# Mutating a minibinder against an acyl carrier protein

The target is an acyl carrier protein from Alphaproteobacteria.

Target sequence: MTMEPSVIRQGLETIGMGPVRLNCALEGAELFGSAGLLNSLELVQFITALCELTRIDVEDFIHGGPEGLQGIFANVTALGSFLGTRLSMAMEA

Starting minibinder: SPKNAAKIFTPEEVKEIRKYLVRYRKESKRKIKRLKASGGKKERERRILERRVEQLNKFLDEQ

Every structure and outcome here comes from computation, not from a laboratory measurement.

## Round 1: E13N

E13, in the binder's first helix, rests against target S40 and forms a hydrogen bond with it. E13N replaces it with a shorter, neutral amide.

The calculation disfavors this mutation, so the starting design stays. The variant has no reliable predicted position on the target. Asparagine can form hydrogen bonds, but with one carbon fewer it may not reach the serine.

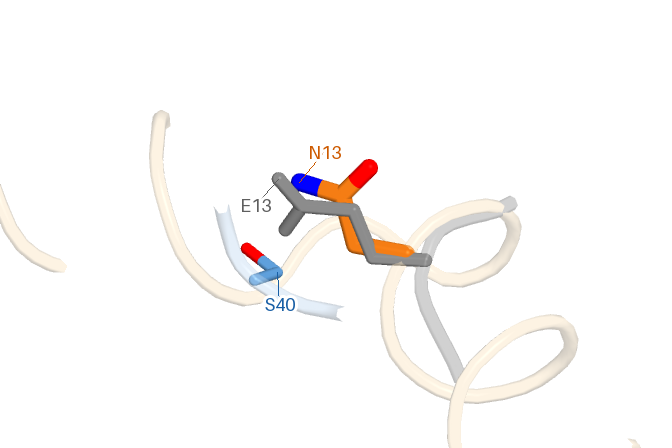
E13N near target S40, with the variant laid onto the earlier pose, the old side chain in gray, the new one in orange and the target residue in blue. In every panel, a dashed line is a polar contact in that particular model; a bond that most other predictions lack is treated as absent in the text.

## Round 2: R52N

In the binder's second helix, R52 lies against target C51 and donates a hydrogen bond to its backbone. R52N shortens the side chain and removes its charge.

This change is also disfavored and is set aside. No dependable binding arrangement emerges, possibly because asparagine cannot span the distance that arginine covers to the target backbone.

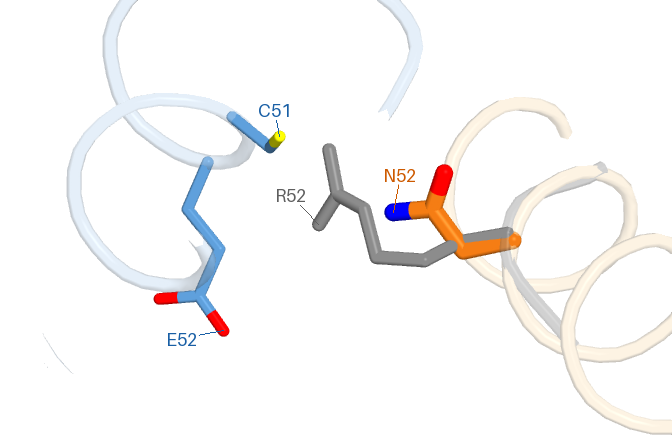
R52N with target C51 and E52, the variant superimposed on the earlier pose.

## Round 3: R51M

The neighboring binder residue, R51, touches target D57 and forms a salt bridge with it. R51M keeps a long, flexible side chain but makes it nonpolar.

Compared with the starting design, the variant is disfavored, and its placement is uncertain. Methionine offers an aspartate neither an opposite charge nor a hydrogen bond donor, which suggests that length alone is not enough here.

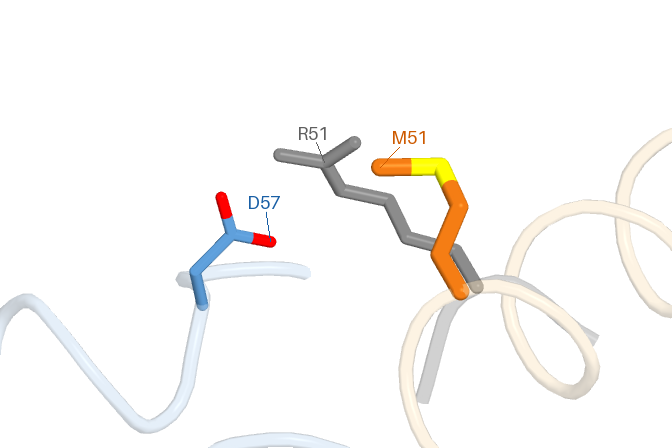
R51M beside target D57.

## Round 4: E13H

E13H returns to the first-helix glutamate that hydrogen bonds to target S40, this time introducing an imidazole ring.

The calculation disfavors histidine, and E13 is retained. The complex is too uncertain to show new contacts. Since both asparagine and histidine fall short, glutamate's particular reach or negative charge may matter more than polarity in general.

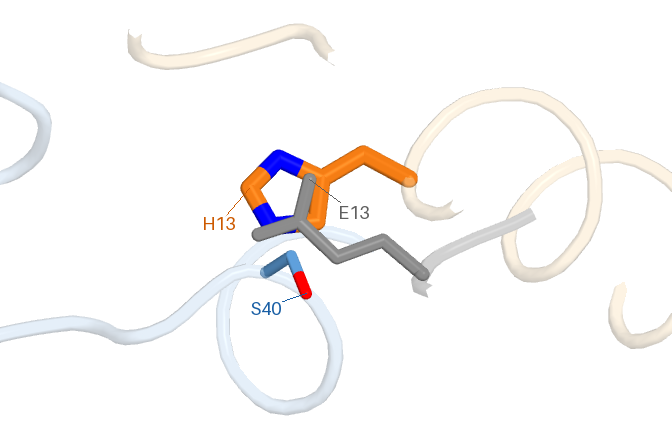
E13H next to target S40.

## Round 5: I17L

Binder I17, one helical turn beyond E13, sits against target S40 and V44. I17L preserves size and hydrophobicity while moving the branch point of the side chain.

The swap is disfavored, leaving the starting design in place. The variant is not docked with any confidence. Isoleucine's shape may fit this patch in a way that its isomer cannot copy.

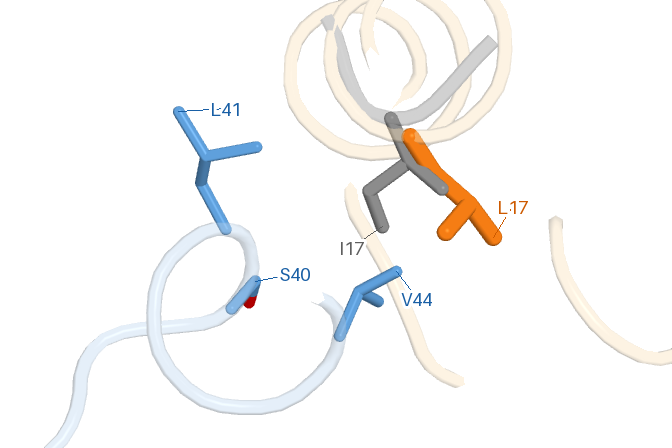
I17L with target S40, L41 and V44, the variant overlaid on the earlier pose.

## Round 6: K41E

Binder K41 lies in the second helix and makes no consistent contact with the target. K41E reverses its charge.

The reversal is favored by the calculation, and the variant becomes the best design so far. The glutamate makes no consistent contact either, so direct interactions do not explain the gain. One possibility is that it eases repulsion within a stretch of the binder rich in lysine and arginine.

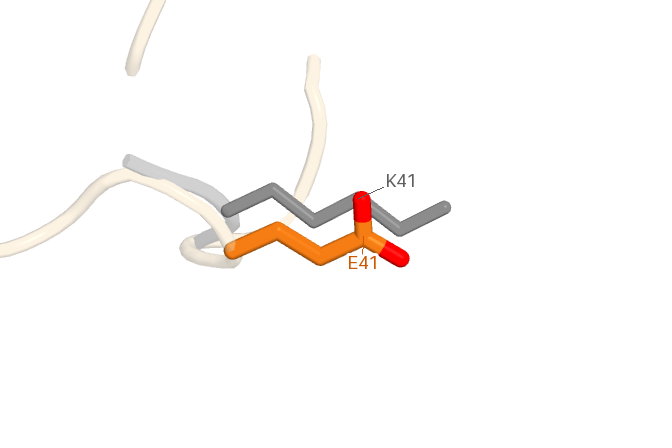
K41E with the old binder laid onto the new pose and no target residue near enough to draw.

## Round 7: S28N

S28, in the binder's first helix, has no lasting partner on the target. S28N exchanges its hydroxyl for a larger amide group.

The calculation strongly favors this mutation, which is carried forward with K41E. N28 only grazes target E52, while binder R51 gains packing against target D57 relative to the preceding design. So light a touch seems too little to account for the gain, and a small adjustment in how the helices sit may contribute.

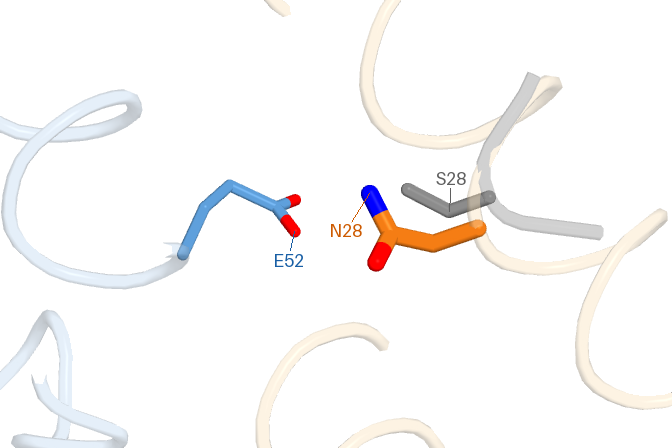
S28N near target E52.

## Round 8: V53I

Binder V53 belongs to the second helix and does not regularly touch the target. V53I enlarges it by one carbon.

The larger residue is disfavored, and valine stays. I53 finds no target partner, and farther along the helix binder F59 loses its contact with target I62. The added bulk may disturb the binder's own packing and so move the end of the helix.

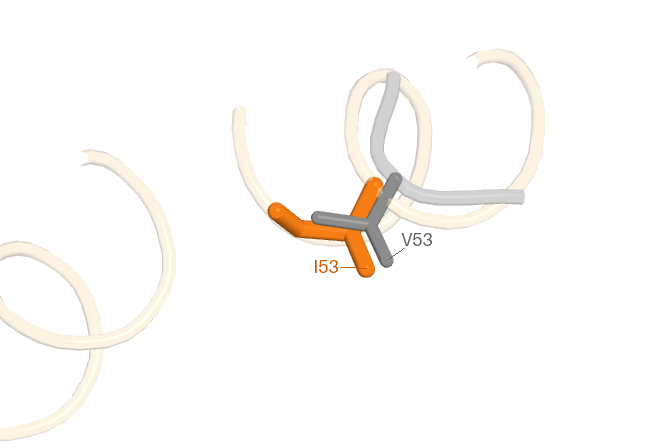
V53I, with no target residue close enough to show.

## Round 9: G39E

G39 sits near the start of the binder's second helix, without a stable target contact. G39E puts a charged side chain where there was none.

This variant is strongly disfavored by the calculation and is dropped. It has no trustworthy placement on the target, and the contacts offer no explanation. In this sequence, losing glycine may alter the nearby turn between the helices.

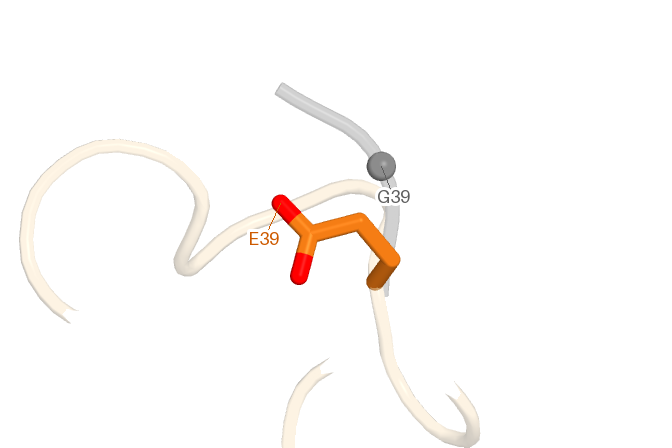
G39E, with no target residue within drawing range.

## Round 10: E16R, G39K, E41K and R51K

Four binder positions receive basic side chains. E16, in the first helix, brushes target L41. In the second helix, G39 and E41 have no regular partners, while R51 forms the salt bridge to target D57.

The calculation strongly disfavors the combination, so none of it is kept. K51 preserves the salt bridge and R16 still brushes target L41, but binder Q55 loses its packing against target E59 and its hydrogen bond to that residue's backbone. Extra positive charge on an already basic binder may be responsible, and E41K undoes an earlier gain, though no single mutation can be blamed.

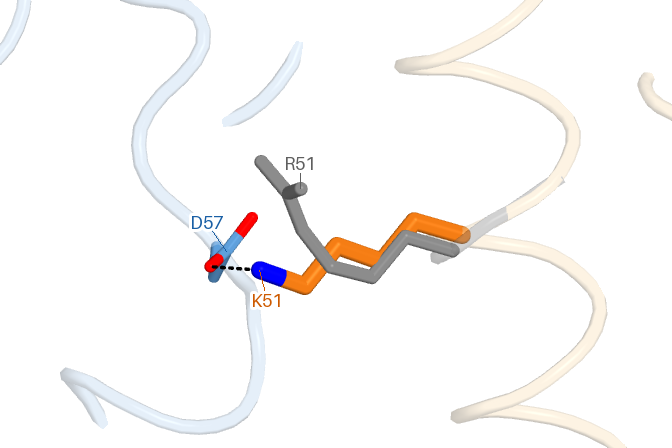
R51K beside target D57.

## Round 11: L21A, Y24A, N28E and R44Y

In the binder's first helix, L21 touches target V44, and Y24 lies against target T48 and E52, hydrogen bonding to the latter. Both become alanine. Binder N28, at the edge of target E52, becomes glutamate, and second-helix R44, near the similarly charged target R55, becomes tyrosine.

Together these mutations are strongly disfavored and are discarded. No clear complex is predicted. Removing two large side chains from the binding face plausibly costs more than any relief of repulsion returns, but the effects cannot be separated.

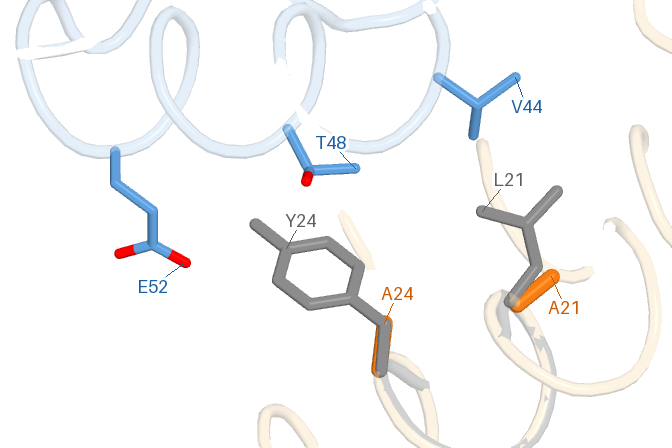
Y24A and L21A with target V44, T48 and E52, the variant placed on the earlier pose.

## Round 12: I17E, Y20P, L21F and Y24F

All four mutations fall in the binder's first helix. I17 contacts target S40, L41 and V44, while Y20 spans target L41, V44, Q45 and T48 and hydrogen bonds to T48. L21 meets target V44, and Y24 meets target T48 and E52, with a hydrogen bond to E52.

The set is strongly disfavored against the best design so far, and its binding geometry is unresolved. Several causes are plausible: proline tends to break helices, glutamate brings charge to a largely nonpolar patch, and phenylalanine lacks the hydroxyl of Y24.

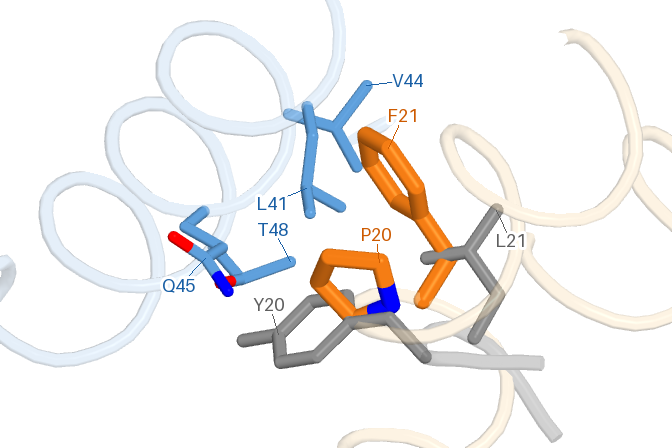
Y20P and L21F with target L41, V44, Q45 and T48, the variant superimposed on the earlier pose.

## Round 13: T10N, K15E, A37L and G39E

None of these binder positions holds a steady contact with the target. T10 and A37 lie in loops, K15 in the first helix and G39 in the second.

The calculation strongly favors this group, and all four mutations join the best design so far. The new residues also lack steady contacts, but the binder shifts on the target. Binder I8 trades target P66 for L69, F9 gains target V44, and E16 settles against target L41. Meanwhile, binder L21 leaves target V44, and Y20 stops packing against target T48 while keeping its hydrogen bond.

The benefit appears indirect, perhaps arising from loop geometry or reduced positive charge, and cannot be assigned to one mutation. G39E alone is strongly disfavored in round 9, so its effect seems to depend on the surrounding sequence.

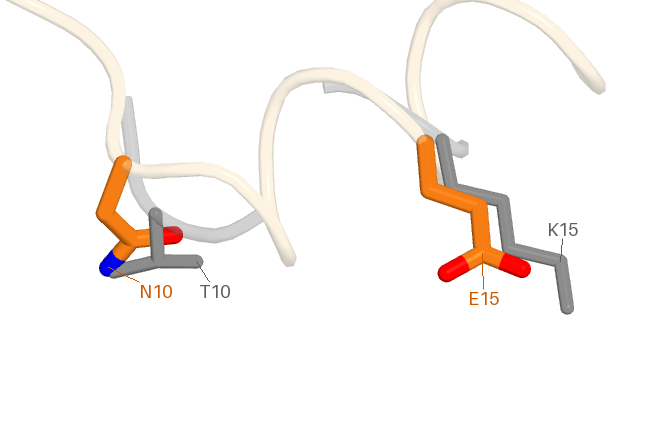
T10N and K15E, with no target residue near enough to appear.

## Round 14: Y20V

Binder Y20 now covers target L41, V44 and Q45 and hydrogen bonds to target T48. Y20V puts a small, branched side chain at this first-helix position.

Valine is strongly disfavored, so tyrosine remains. The variant finds no convincing position on the target. It probably gives up both the broad surface of the ring and the bond from the hydroxyl, and this round cannot tell which matters more.

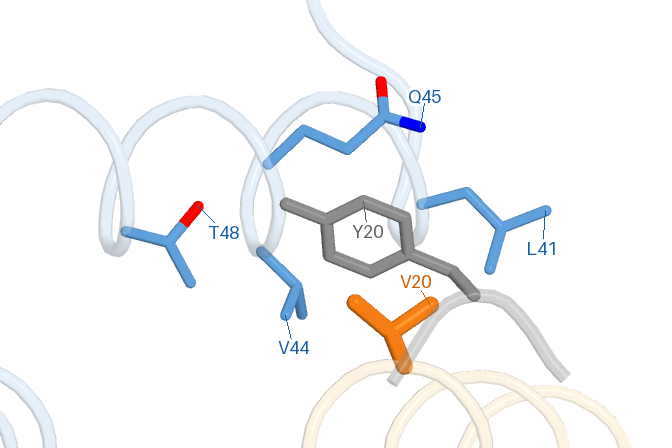
Y20V among target L41, V44, Q45 and T48.

## Round 15: Y20M, E45L, R52Y and F59D

Binder Y20, with the contacts just described, changes alongside three second-helix residues. E45 forms a salt bridge with target R55. R52 lies against target C51 and V58, close to the positive charge of R55, and F59 rests on target I62 and L69.

The calculation strongly disfavors the variant, and it is not kept. Its new contacts cannot be read with confidence. Losing the tyrosine at position 20, removing a salt bridge and placing aspartate against hydrophobic residues could all contribute.

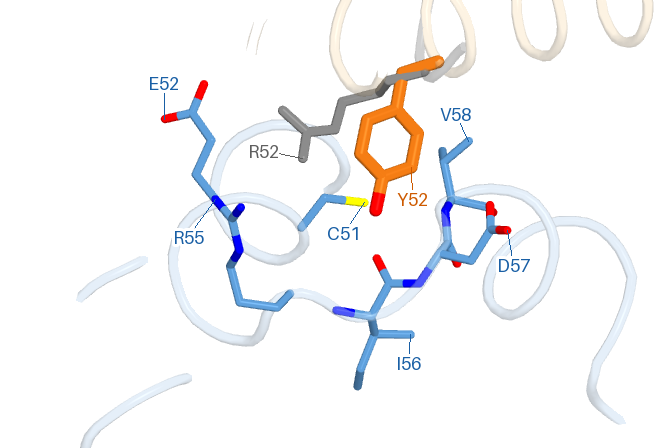
R52Y with target C51, E52, R55, I56, D57 and V58, the variant overlaid on the earlier pose.

## Round 16: R52E

R52E reverses the charge of the second-helix arginine that touches target C51 and V58 and sits near target R55.

This reversal is disfavored, and arginine stays. The new glutamate contacts target T48 and V58 but lies close to the target's own E52, which also loses its packing with binder Y24. The mutation seems to exchange one repulsion for another. As with asparagine in round 2, a shorter side chain may also be less able to reach target C51.

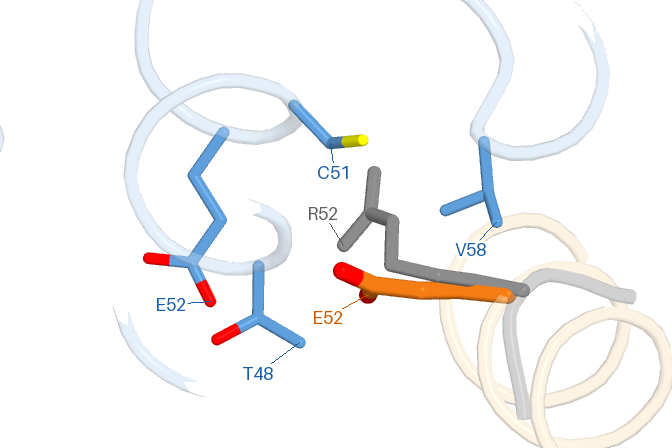
Binder R52E with target T48, C51, E52 and V58.

## Round 17: N28D

Binder N28, in the first helix, makes only glancing contact with target E52. N28D keeps nearly the same shape and adds a negative charge.

The calculation is essentially indifferent, so N28 is retained. D28 sits near the like charge of target E52 without an evident cost, perhaps because water screens the pair at the rim of the interface.

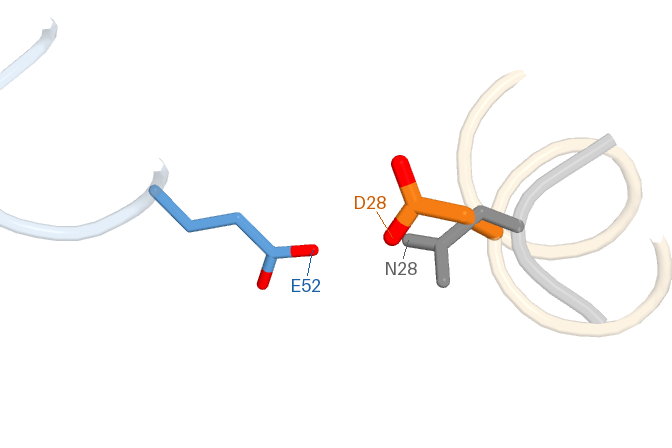
N28D near target E52.

## The final design

The overall best design comes from round 13 and carries T10N, K15E, S28N, A37L, G39E and K41E. The calculation strongly favors it over the start and predicts its interface with confidence.

Final sequence: SPKNAAKIFNPEEVEEIRKYLVRYRKENKRKIKRLKLSEGEKERERRILERRVEQLNKFLDEQ

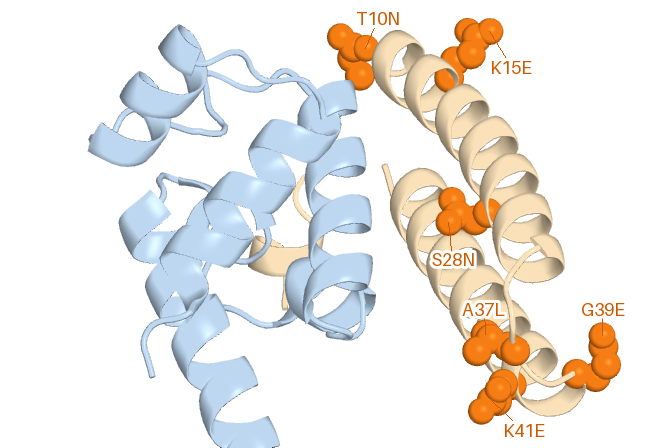
The whole final complex, with the target in pale blue, the binder in pale orange and the side chains that differ from the start as orange spheres.

## What this target wants from a binder

The predictions favor a first helix that combines close packing with hydrogen bonds along the target stretch from S40 to E52. On the binder, this means glutamate at 13 for target S40, isoleucine at 17 for the patch around target V44, and tyrosine at 20 to cover that patch and reach target T48. Single mutations support each of these choices. Binder Y24 extends the contact to target E52, although it is only changed in groups.

On the second helix, the predictions favor arginine at 51 opposite target D57 and arginine at 52 against target C51 and V58. The final model also pairs binder E45 with target R55 and sets binder Q55 and L56 against target V58. Binder F59 and the loop residue I8 supply hydrophobic contact around target L69, and F9 does so at target V44. These additional contacts are not tested individually.

The calculation generally disfavors shortening the main contact residues, removing their charge or hydrogen bonding groups, and replacing several at once. The variant with much more positive charge also fares poorly. Every predicted gain comes from positions with little or no direct contact, so the favored approach is to preserve the central interface and vary its surroundings, judging each mutation in the sequence that will carry it.